# Redesigning a minibinder for a bacterial GAF domain protein

The target was a bacterial GAF domain-containing protein.

Target sequence: MSKQAPTDPLPHIKKLAAAVRTPDQPIATFRALDAAMDAVIGHTYITVLLYHADLQEIERFYSSKLDAYPLSGRKDVPENEWTEKLLINQKCFIGYNANDIKKYFFDYELIHSLGCDAILNVPVVYDGVTIGTINLVHEEGWYEEGDTEIALTIASIAAPAFLQIAGG

Starting binder: MSFDFDDLSDEELEEAAEEAREELREEVREAPDLSDEIREFLLALADSIEPDNLSATYYSVYYQMQGLDPLI

Nothing here was measured: every structure and outcome came from a prediction model.

## Round 1: L45Q and Y59L

Binder L45, in helix 2, rested against target D67, and Y59, in helix 3, against target E109 and L110. Predicted affinity improved, and this pair became the baseline for further changes.

Q45 hydrogen-bonded to the backbone of D67, while L59 kept tyrosine's partners. Binder N53 and S60 gained hydrogen bonds to target D67 and A68, and binder F41 met target P70. Binder Q64 lost its contacts, and A56 left target S113. Glutamine may suit the exposed backbone of this target loop.

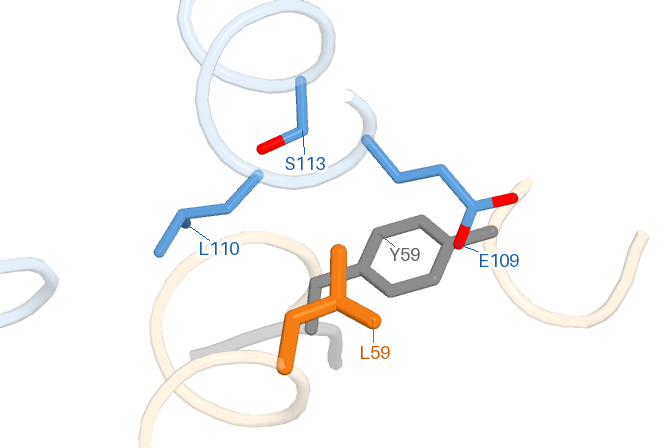
Y59L beside target E109, L110 and S113, with the old side chain gray, the new one orange and target residues blue. Dashes in these pictures mark polar contacts in a single prediction; the description keeps to bonds found in a majority of the models.

## Round 2: L59Y and S60A

Binder L59 touched target E109 and L110, and S60 hydrogen-bonded to the backbone of target A68. The pair was expected to lower affinity and was dropped. Y59 gained a hydrogen bond to E109, perhaps too little to offset those lost from binder S60 and N53.

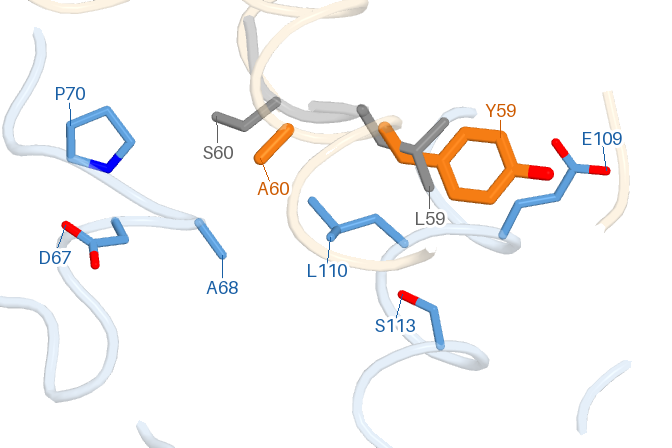
S60A and L59Y near target A68, E109 and L110.

## Round 3: A56I and T57N

In helix 3, binder A56 sat against target L114, and T57 grazed target D67. The bottom line was far poorer predicted binding, and neither stayed. The model could not place the binder reliably, leaving no contacts to explain why.

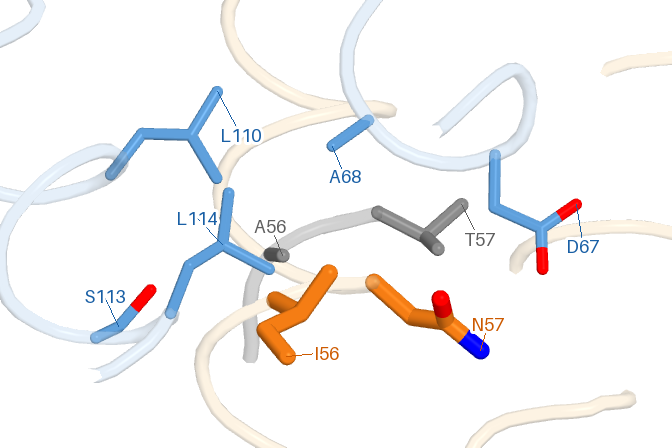
A56I and T57N near target D67, S113 and L114.

## Round 4: A56N and I72A

Binder A56 touched target L114, while the terminal I72 nestled among target Y69, F105, I111, I119 and N135. Modelled affinity worsened sharply, so the baseline stood. No trustworthy complex emerged, though alanine would plausibly underfill that largely hydrophobic pocket.

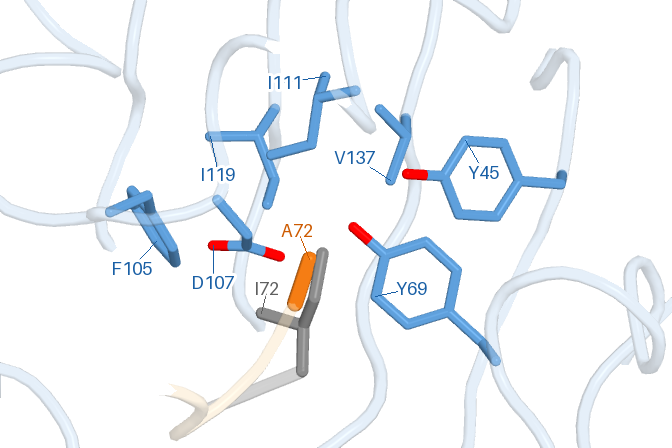
I72A among target Y69, F105, I111 and I119.

## Round 5: Y63I and L68F

Binder Y63, in helix 3, lay across target F106, D107 and L110, and L68, in the binder's tail, also met F106. These changes were expected to lower affinity greatly and were discarded. Both positions kept their partners, while binder P70 lost target F106 and binder Q45 reached target P70. The new shapes may have fitted less well around F106.

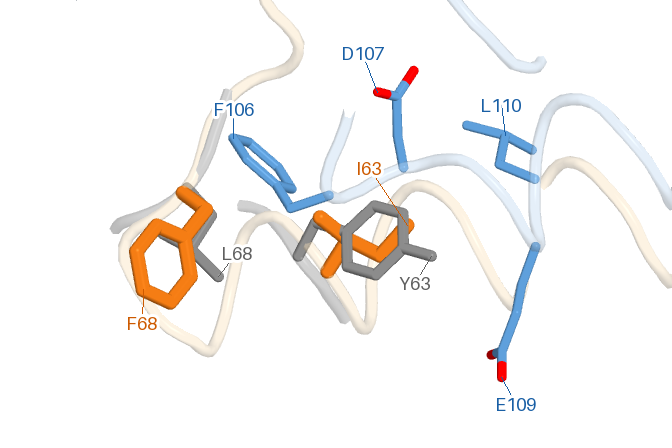
Y63I and L68F beside target F106, D107 and L110.

## Round 6: L59I and I72T

Binder L59 leaned on target E109 and L110, and I72 filled the pocket by target F105. On balance, predicted binding was about the same, and the baseline was retained.

I59 kept only L110. T72 touched target W82, F105 and N135, and its backbone bonded to target T47 as well as R60. New polar contact may have compensated for lost hydrophobic packing.

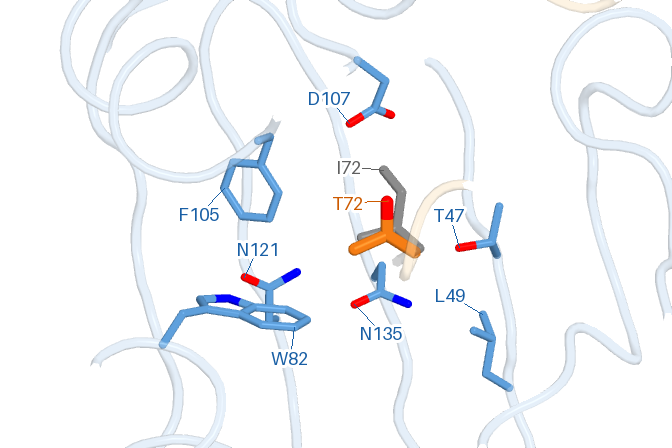
I72T among target T47, W82, F105 and N135.

## Round 7: D69I and P70G

Binder D69 formed salt bridges with target R60 and K75. Binder P70 bonded to both through its backbone and sat against target Y69, F106 and D107. Computed affinity worsened, and the pair was dropped.

I69 still contacted K75 but had no charge to offer, and G70 only skimmed the surface. Lost salt bridges and a floppier tail could both have contributed.

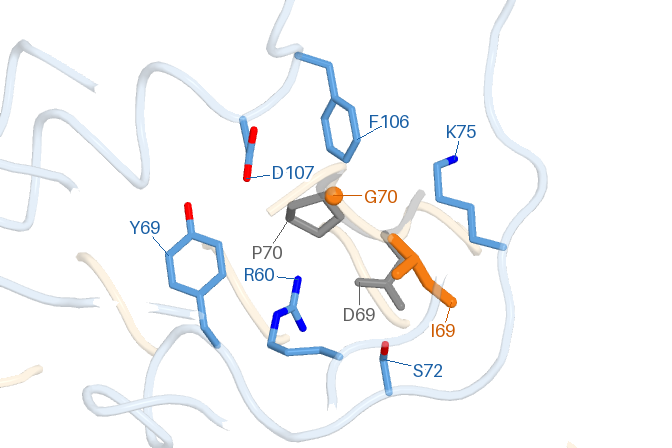
P70G and D69I near target R60, K75 and F106.

## Round 8: L59Q and I72P

Binder L59 met target E109 and L110, and the backbone of I72 bonded to target R60. The changes were expected to cut affinity severely and were not kept. The binder's placement was uncertain, but glutamine may cover L110 poorly, and proline may distort the terminus.

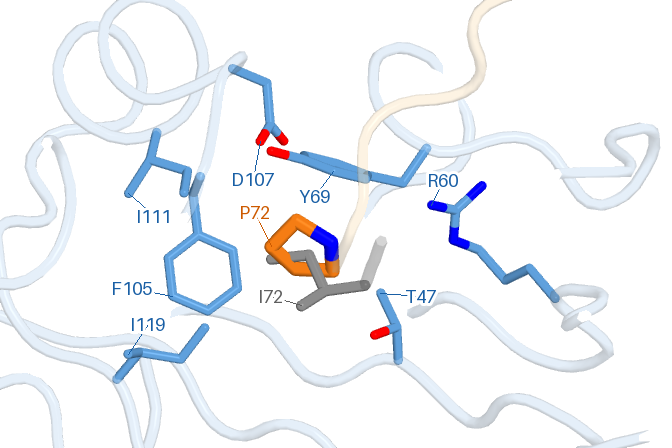
I72P near target R60, Y69 and F105.

## Round 9: Q45W and T57R

Binder Q45 bonded to the backbone of target D67, which binder T57 only brushed. The upshot was much poorer predicted binding, leaving the baseline in place.

W45 kept the bond and pressed against target D67 and P70, while R57 formed a salt bridge with D67. Binder N53 lost its bond to D67, but the contacts hardly explain so large a drop.

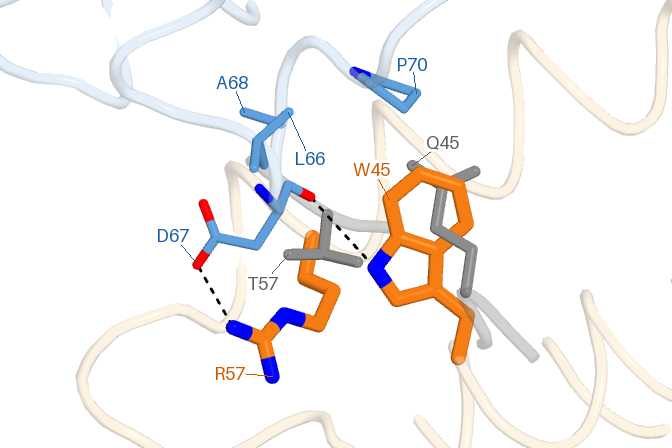
Q45W and T57R beside target D67, A68 and P70.

## Round 10: A56L and P70E

Binder A56 touched target L114, and binder P70 lay against target Y69, F106 and D107. Predicted affinity fell steeply, and both changes were discarded. The model found no convincing arrangement. Leucine may have been too bulky, or glutamate repelled by D107.

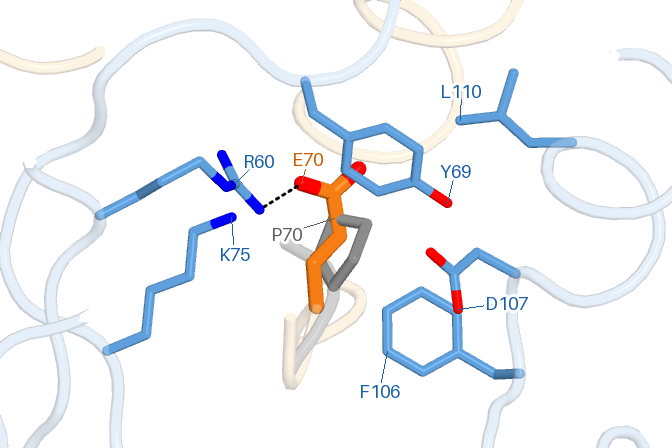
Binder P70E near target Y69, F106 and D107.

## Round 11: L71F and I72N

Binder L71 contacted target I58, P78 and W82, next to I72 in its pocket. The pair was expected to weaken affinity and was set aside.

F71 additionally reached target K75 and F106. N72 hydrogen-bonded to target N121 but lost target Y69 and I111. The added contacts apparently could not replace the original fit.

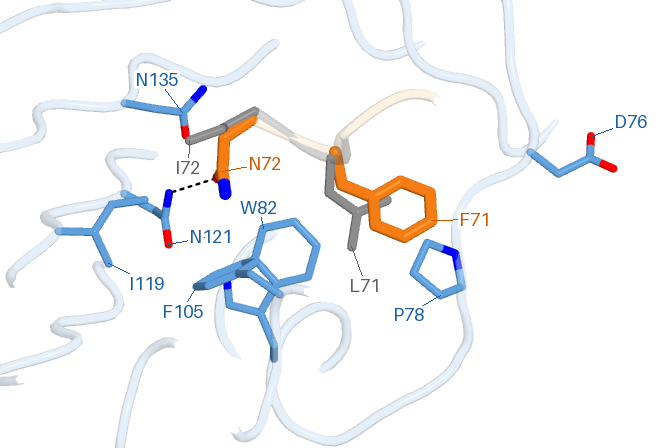
I72N and L71F among target P78, W82, F105 and N121.

## Round 12: Q45E and I72N

Binder Q45 bonded to the backbone of target D67, and I72 sat by target F105. The net result was far poorer modelled binding, so neither stayed.

N72 made the same contacts as in round 11. E45 lost the backbone bond and put a negative charge near D67, which also lost its bond to binder N53. Repulsion is a plausible reason for the steeper decline.

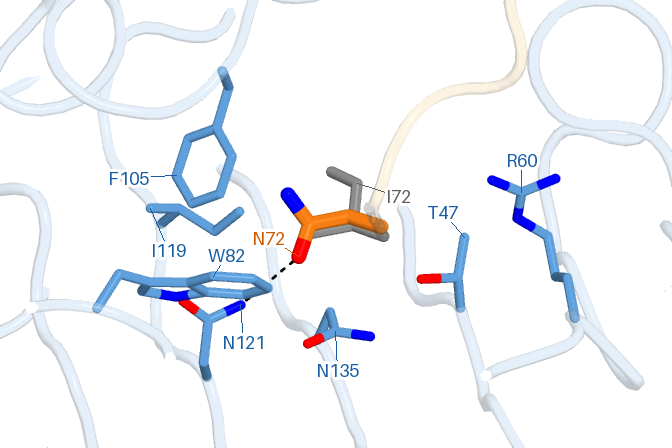
I72N among target R60, F105, N121 and N135.

## Round 13: A56D and L71R

Binder A56 faced target L114, and L71 faced target I58, P78 and W82. Computed affinity worsened greatly, and the baseline held. There was no dependable structure, but both changes put charges at hydrophobic contacts, where shedding water would probably be costly.

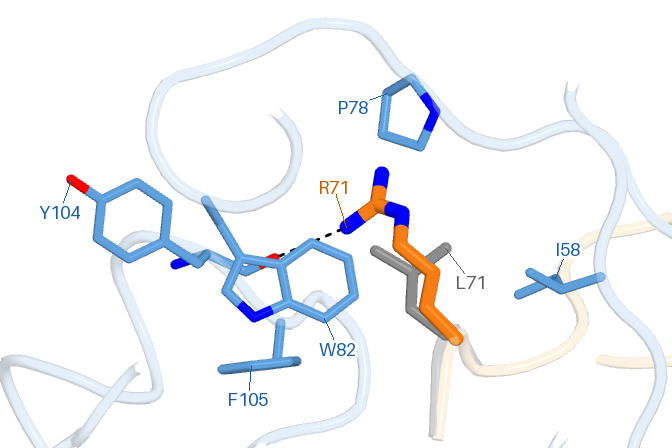
L71R beside target I58, P78 and W82.

## Round 14: Q45L and T57V

Binder Q45 hydrogen-bonded to target D67, with binder T57 just within reach of it. These changes were expected to reduce affinity and were dropped. L45 touched D67 without bonding, and V57 remained marginal, suggesting that the glutamine's hydrogen bond was useful.

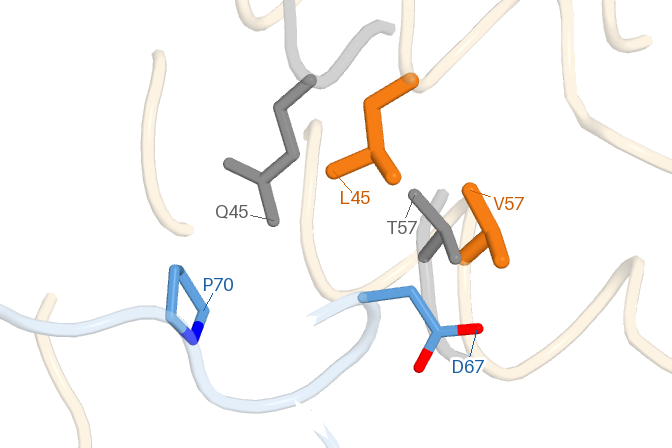
Q45L and T57V near target D67 and P70.

## Round 15: L59Y and Y63G

Binder L59 and Y63 together covered target F106, D107, E109 and L110. The bottom line was much weaker predicted binding, and the pair was discarded. The model could not settle on a complex. Since earlier designs had docked with Y59, losing the ring at 63 to helix-weakening glycine seems the likelier cause.

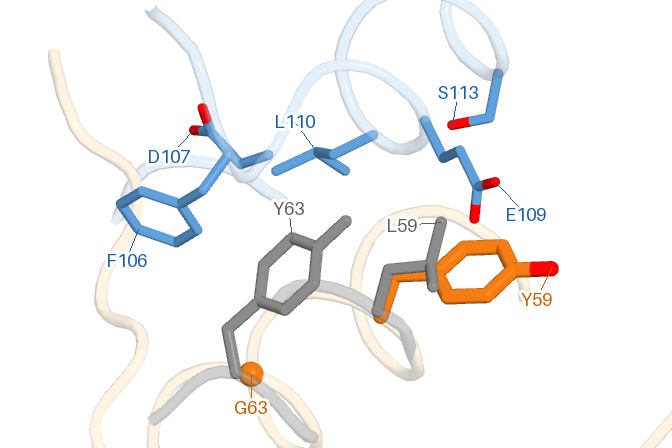
L59Y and Y63G beside target F106, E109 and L110.

## Round 16: A56T and I72D

Binder A56 met target L114, and I72 lay among target Y69, F105 and I119. Predicted affinity dropped sharply, so neither was kept. With no reliable placement, a branched residue in the helix and a charge in the pocket both remain suspects.

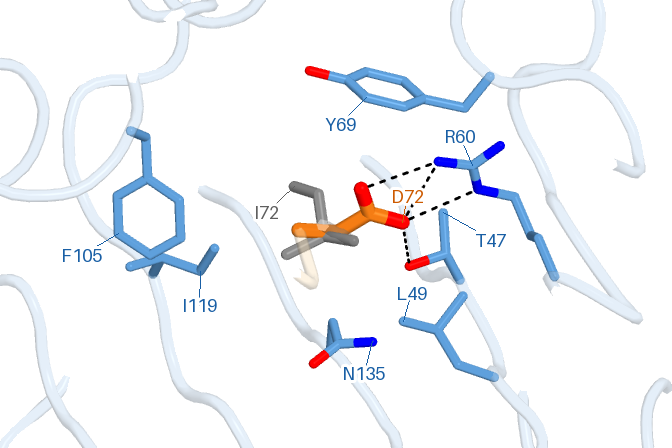
I72D among target R60, Y69, F105 and I119.

## Round 17: T57Y and D69W

Binder T57 skimmed target D67, while D69 paired with target R60 and K75. The changes were expected to lower affinity substantially, and the baseline stayed. The bound structure was uncertain, though tryptophan cannot form salt bridges, and either large ring might crowd the interface.

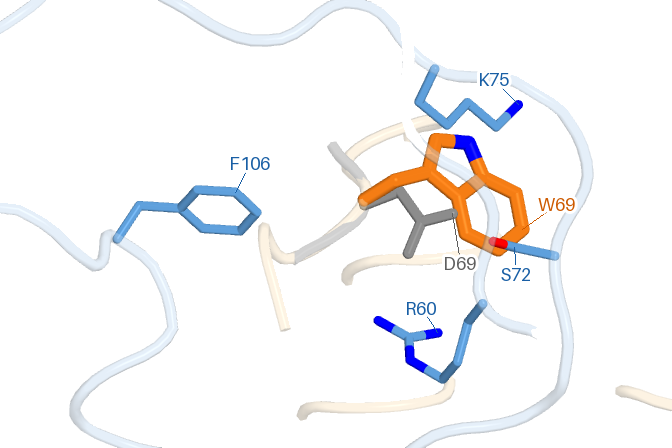
D69W near target R60, S72 and K75.

## Round 18: L59P and D69N

Binder L59 rested on target E109 and L110, and D69 bridged target R60 and K75. The verdict was far poorer computed binding, and both were dropped. No credible complex appeared. Proline may have disrupted helix 3, while asparagine removed the charge needed for the salt bridges.

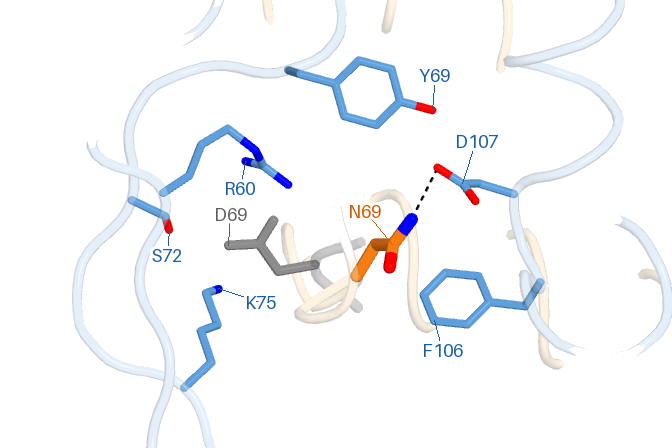
D69N near target R60, Y69 and K75.

## Round 19: A56P and T57V

Binder A56 touched target L114, and T57 made only glancing contact with target D67. Predicted affinity improved, making this the new baseline.

P56 kept the L114 contact, and V57 now sat against D67. Proline is often comfortable near the start of a helix, and here it may have helped position the valine, which made little contact in round 14. Neither change was tested alone.

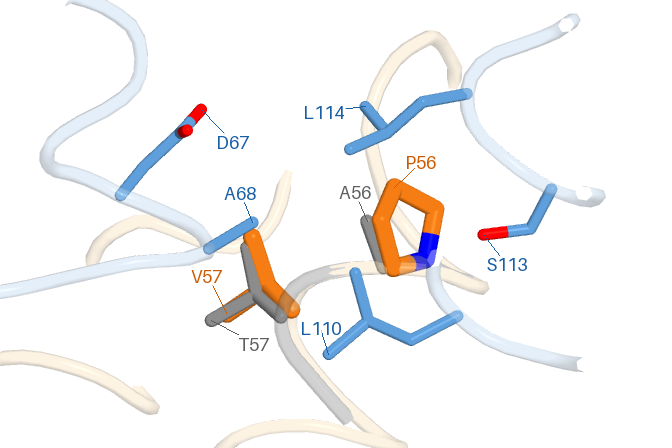
A56P and T57V beside target D67, A68 and L114.

## The final design

The best design came from round 19 and carried L45Q, A56P, T57V and Y59L. Its predicted binding was far better than the starting binder's, and its interface was modelled with confidence.

Final binder: MSFDFDDLSDEELEEAAEEAREELREEVREAPDLSDEIREFLLAQADSIEPDNLSPVYLSVYYQMQGLDPLI

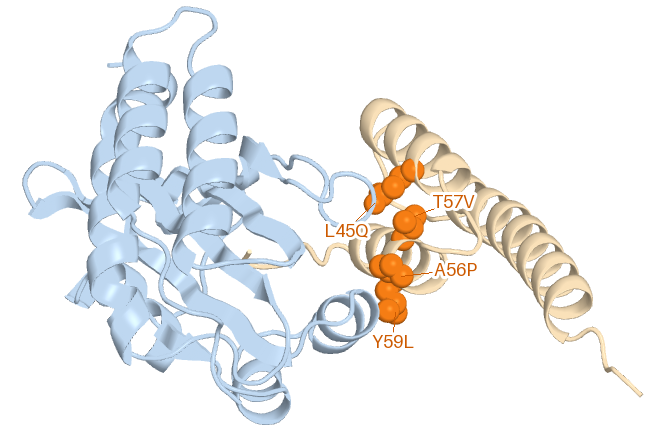
The final complex, with the target pale blue, the binder pale orange and side chains that differ from the start as orange spheres.

## What this target wants

The predictions favor keeping the binder's tail: leucine at 68 against target F106, an acid at 69 for target R60 and K75, proline at 70, and leucine at 71 against target I58, P78 and W82. Isoleucine suited the pocket at 72, although threonine did about as well when paired with L59I.

On helix 3, they favor tyrosine at 63 and an aliphatic residue at 59 over target L110, with proline at 56 and valine at 57 as a pair. The target's D67 and A68 appear to want neutral hydrogen-bond donors, supplied by binder Q45, N53 and S60.

Because changes came in pairs, the warnings are tentative. The predictions argue against an acid at binder position 45, charged side chains at 70 to 72, losing the charge at 69 or the ring at 63, and bulky or polar replacements at 56. Extra contacts from larger side chains did not guarantee better predicted binding.